The target is a glycoside hydrolase family 73 protein from Thiolapillus sp., possibly one domain of it.

Target sequence: MQEPNYVEKKPEPKLSKPGNPEAFTSFMFIAFGSWLTREGFDPKIVIAQSALETGWGRHTPGHNLFGIKSYHEDHMGTKKLVTTEVVNDREVHALAEFSSPNSFDASVRAYIHLIKHTRRYRHIMELLKGLPATAENAEKYITAVHDAGYSTDPKYVIKAMGCYNRVSSIIDSMVN

Starting nanobody, numbered sequentially along the chain: EVQLVESGGGLVQAGGSLRLSCVASGIDISGIAMAWYRQPPGNERDWVATIYGKLIRYADSVKGRFTVSRDNAKNTLYLQMNSLEPEDTATYYCWDYAYMIWGQGTLVTVSS

All structures and binding outcomes here are computed rather than measured.

## Variant 1: Y99E

Problem: In your opinion, does Y99E, in the binder's CDR3, push predicted affinity up or down?

Solution: Down, sharply. Y99 rests against target R38. Glutamate might seem a natural partner for arginine, yet the variant cannot be placed reliably on the target, suggesting that the aromatic ring matters more than a complementary charge. The starting design remains the reference.

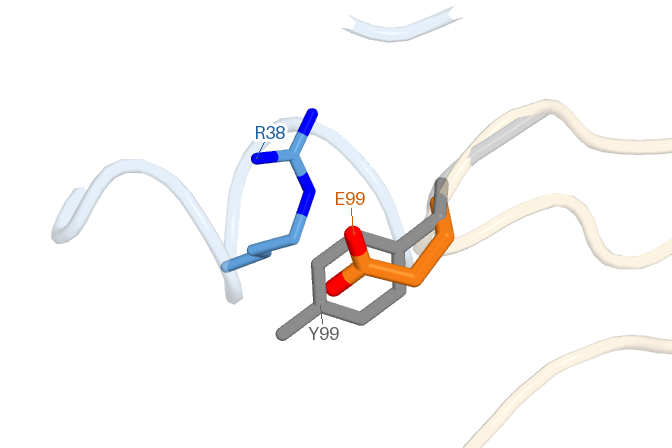
Y99E overlaid on the earlier pose, with the old side chain gray, the new one orange and target R38 blue. The close-ups each come from a single predicted structure, whose polar contacts are dashed; the text follows the consensus of the predictions, so the two can differ.

## Variant 2: I56T, R57Y, M100R

Problem: Label the predicted effect of I56T and R57Y in CDR2 with M100R in CDR3: beneficial, detrimental or neutral.

Solution: Beneficial. M100 touches target P4 and W35. R100 keeps W35, adds F32, hydrogen-bonds to the A31 backbone and forms a salt bridge with D105. Y57 meets target I30, whereas R57 only grazes S26; position 56 makes no lasting contact either way. The binder shifts, bringing its Y37, W95 and W102 against target P101. No mutation can be credited alone, and all three enter the new reference.

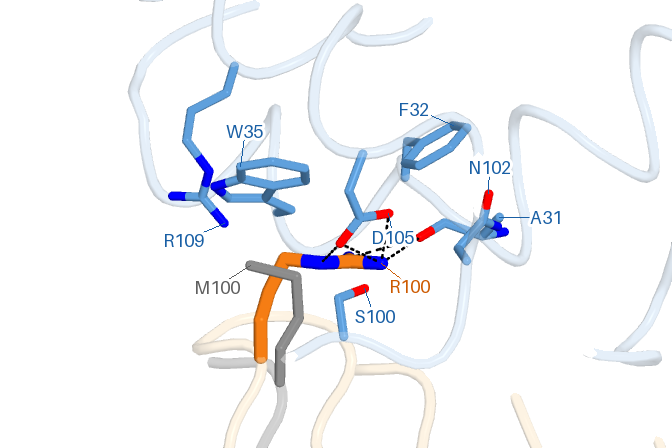
M100R among target A31, F32, W35 and D105.

## Variant 3: Y57R

Problem: Is the Y57R variant predicted to be the better binder?

Solution: No, predicted comparable. Both side chains lie against target I30. Arginine adds a hydrogen bond to target S26, and binder L55 reaches I30, without evident benefit. The reference keeps Y57.

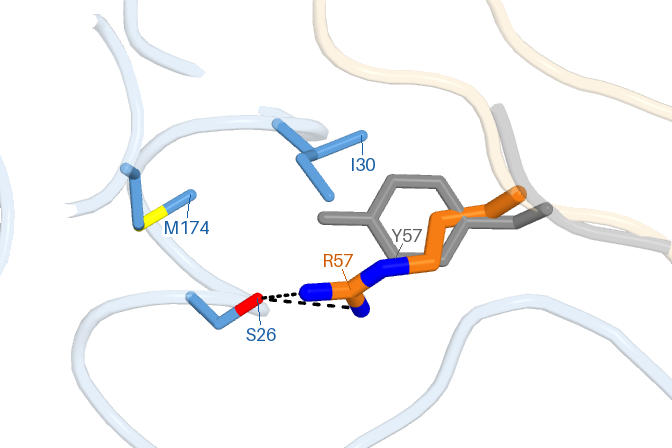
Y57R beside target S26, I30 and M174.

## Variant 4: Y57I, Y97T

Problem: Assess whether Y57I in CDR2 with Y97T in CDR3 damages predicted binding.

Solution: It does; modelled binding suffers. I57 preserves the contact with target I30, but T97 only brushes the helix where Y97 leans on target A31. Threonine may be too short, though the two mutations are not separated. The reference stands.

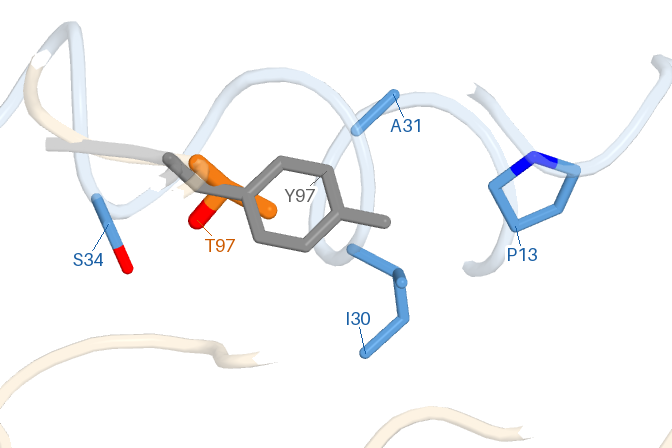
Y97T near target I30, A31 and S34.

## Variant 5: A33Q, A98H

Problem: Do A33Q in CDR1 and A98H in CDR3 impair predicted binding?

Solution: Yes, severely. A33 makes a backbone hydrogen bond to target S34, while A98 sits against S34 and makes another to target R38. With both enlarged, no dependable pose emerges. Such close backbone approaches probably leave little room at one or both sites. Both alanines stay.

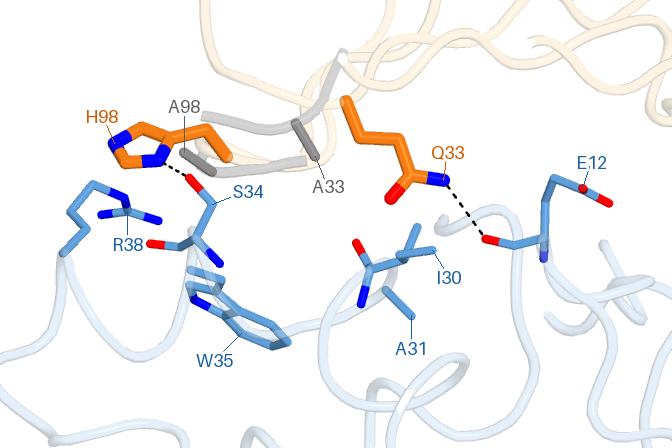
A33Q and A98H around target S34, W35 and R38.

## Variant 6: L55F, Y97I, R100W

Problem: Would you expect L55F in CDR2, with Y97I and R100W in CDR3, to move affinity up or down?

Solution: Far down, in the prediction. In the reference, L55 touches target M174, Y97 touches A31 and R100 pairs with D105. The variant finds no convincing placement. Losing the charge pair is one plausible cause among three simultaneous mutations, and none is kept.

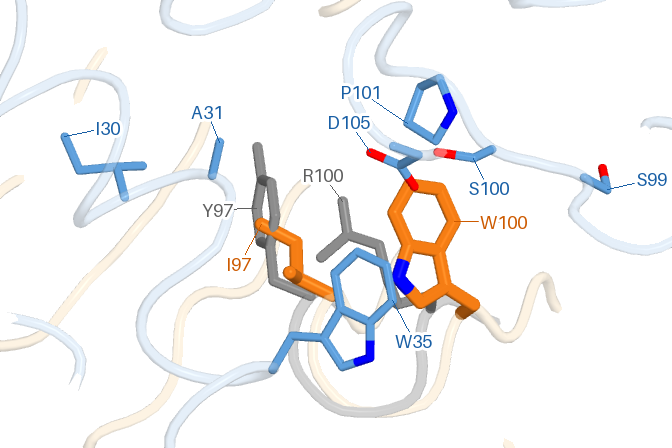
R100W and Y97I overlaid on the earlier pose, near target A31, W35 and D105.

## Variant 7: L55I, Y57R

Problem: Choose one label for the CDR2 pair L55I and Y57R: beneficial, detrimental or neutral.

Solution: Predicted beneficial. L55 contacts target M174, while I55 also reaches F29 and I30. R57 retains target I30 and hydrogen-bonds to S26. Since Y57R alone is neutral, the gain points to L55I, whose branching near the backbone seems to fit this hydrophobic patch better. This becomes the reference.

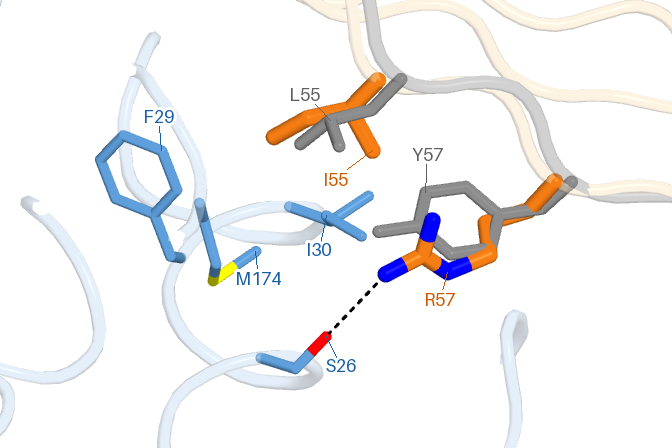
L55I and Y57R against target S26, F29, I30 and M174.

## Variant 8: I32S

Problem: Is the variant with I32S in CDR1 predicted to bind better than the reference?

Solution: Yes, predicted better. I32 presses on target S34, which serine scarcely reaches. Meanwhile, binder Y52 trades its contact with target I30 for one with S34. The smaller residue may let that tyrosine settle against the helix. I32S joins the reference.

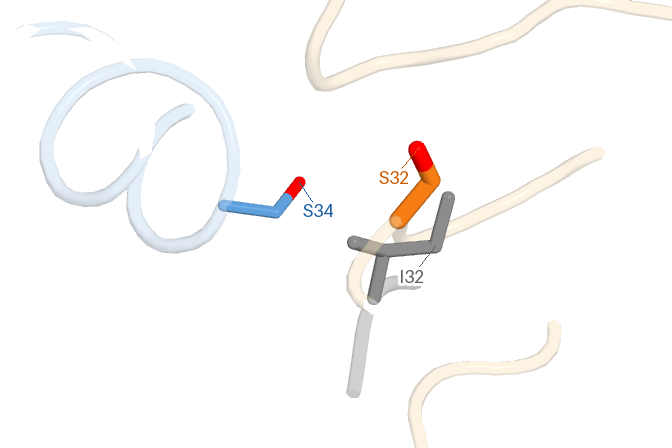
I32S beside target S34.

## Variant 9: S32I, Y99E

Problem: Assess whether S32I in CDR1 with Y99E in CDR3 harms binding.

Solution: It does; predicted binding weakens. I32 returns to target S34, and binder Y52 loses its packing there. Binder I55 and W95 also leave target F29 and S100, respectively. E99 stays against target R38 and adds a salt bridge, but the pair still loses. Undoing I32S could itself explain that, so glutamate's share is unclear. Neither mutation is kept.

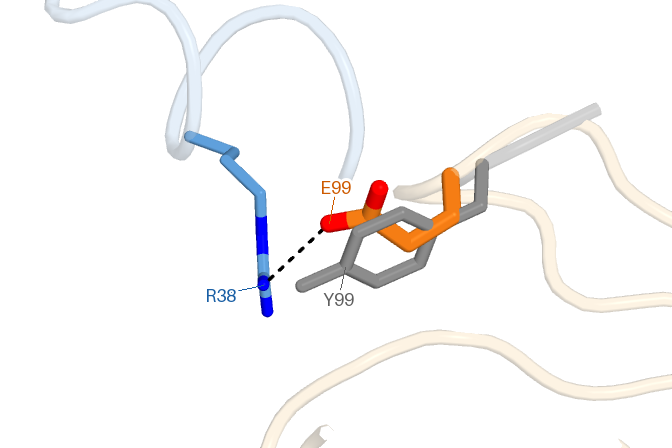
Y99E beside target R38.

## Variant 10: R100Q

Problem: Does R100Q in CDR3 impair binding to the target?

Solution: Yes, computed binding is greatly impaired. Glutamine keeps target W35 and hydrogen-bonds to R109, but gives up A31, F32 and the D105 salt bridge. Binder Y37 and W95 also lose target P101, and new contacts elsewhere do not compensate. Arginine's reach and charge both appear useful, and the reference retains it.

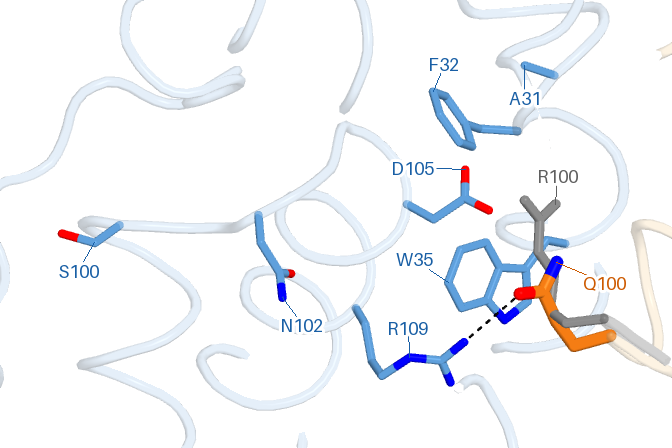
R100Q among target F32, W35, D105 and R109.

## Variant 11: R57L, Y97R

Problem: Which way do you think R57L in CDR2 and Y97R in CDR3 push predicted affinity?

Solution: Down. L57 maintains the contact with target I30. R97 touches target A31, as tyrosine does, and adds a salt bridge to E12 and a hydrogen bond to the I30 backbone. However, binder R100 loses its hold on target A31 and F32, which may outweigh those gains. Neither mutation is tested alone, and the reference is unchanged.

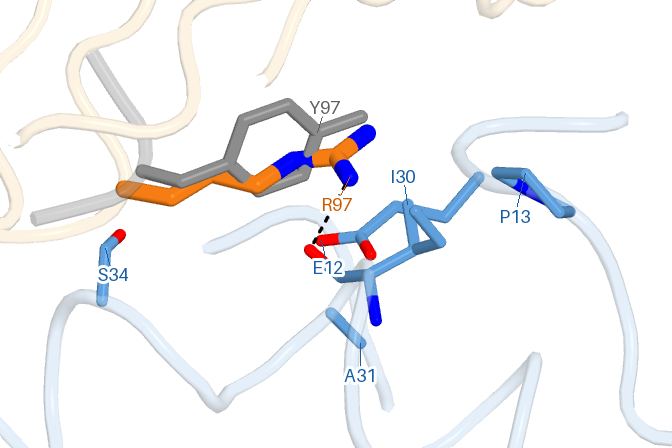
Y97R near target E12, I30 and A31.

## Variant 12: Y52G

Problem: Classify Y52G in CDR2 as beneficial, detrimental or neutral.

Solution: Predicted strongly detrimental. Y52 lies against target F29 and S34 and hydrogen-bonds to the S34 backbone. Glycine makes no stable contact, and binder I55 loses F29 too, suggesting that the ring also supports neighbouring packing. Y52 stays.

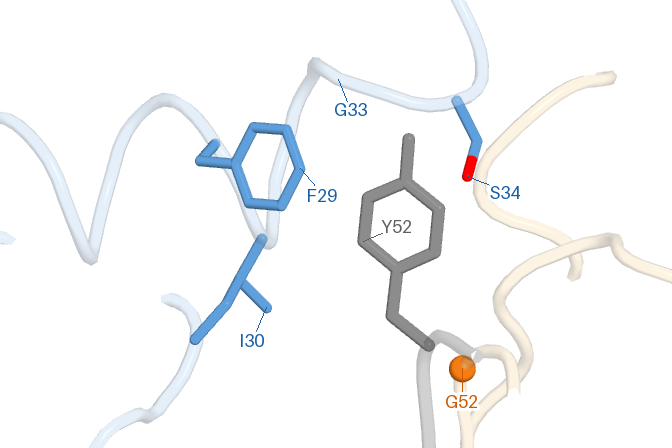
Y52G facing target F29, I30, G33 and S34.

## Variant 13: Y97V, R100F

Problem: Do Y97V and R100F in CDR3 make a better predicted binder?

Solution: No, predicted far worse. The mutations replace Y97, which covers target A31, and R100, which links target A31, F32, W35 and D105. No trustworthy pose results, so contacts cannot apportion the loss. The reference holds.

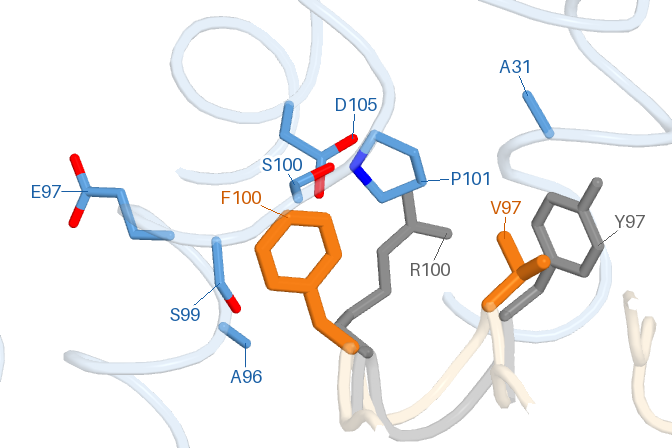
Y97V and R100F overlaid on the earlier pose, near target A31, P101 and D105.

## Variant 14: R100F

Problem: Assess whether R100F alone damages binding.

Solution: It does; predicted binding suffers badly. Even with Y97 present, the binder has no reliable placement. Phenylalanine could in principle pack against target F32 and W35, but cannot replace arginine's salt bridge or hydrogen bond. Hydrophobic bulk seems insufficient here, and R100 stays.

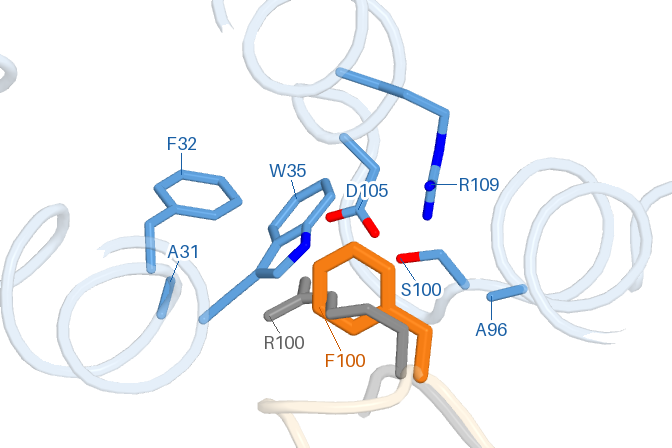
R100F overlaid on the earlier pose, among target A31, F32, W35 and D105.

## Variant 15: S32I, G53A, I55L

Problem: Does S32I in CDR1, with G53A and I55L in CDR2, impair binding?

Solution: Yes, modelled binding falls steeply. I32 again meets target S34 while binder Y52 loses its packing there. L55 touches target I30 instead of F29 and M174. Reversing two favorable mutations probably contributes. Position 53 makes no steady contact before or after, so contacts leave its role unexplained. None is kept.

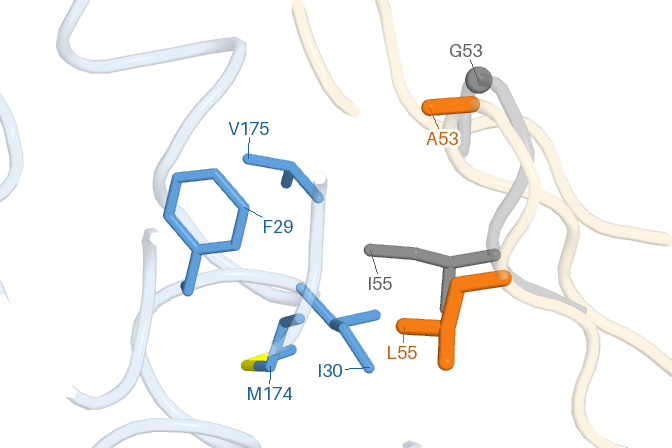
I55L and G53A near target F29, I30 and M174.

## What the predictions favor

The best design is variant 8, predicted to bind far better than the start, with a confidently modelled interface. It carries I32S, L55I, I56T and M100R; position 57 is back to arginine.

Final sequence: EVQLVESGGGLVQAGGSLRLSCVASGIDISGSAMAWYRQPPGNERDWVATIYGKITRYADSVKGRFTVSRDNAKNTLYLQMNSLEPEDTATYYCWDYAYRIWGQGTLVTVSS

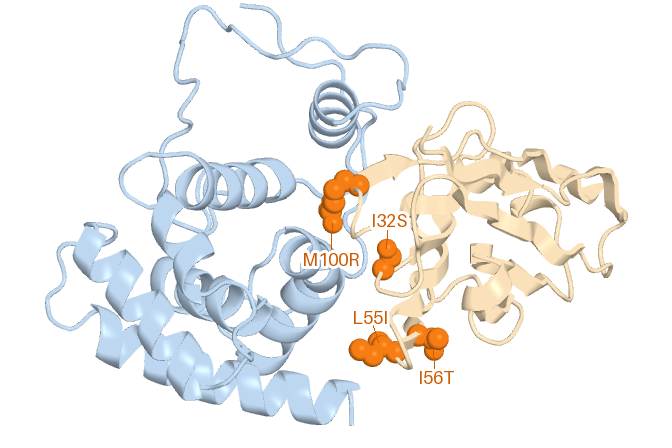
The final complex, with the target pale blue, the binder pale orange and side chains differing from the start as orange spheres.

Above all, the predictions favor arginine at binder position 100, where one long, charged side chain joins target A31, F32, W35 and D105. In CDR2, they favor tyrosine at 52 against target F29 and S34, and isoleucine at 55 against F29 and M174. Position 57 accepts arginine or tyrosine, while T56 has no demonstrated role.

Near target S34, small binder residues fare best: serine at 32 and, judging from one joint test, alanines at 33 and 98. Tyrosines at 97 and 99 cover target A31 and R38, although Y97 is only ever changed alongside other positions. Binder Y37, W95 and W102 gather at target P101, and binder D46 and W47 meet the loop bearing target K10, E12 and P13; these five are untested.

The predictions argue against removing the charge at 100, stripping the rings from 52 or 99, and crowding target S34. They also warn against adding polar contacts at the expense of those R100 already makes.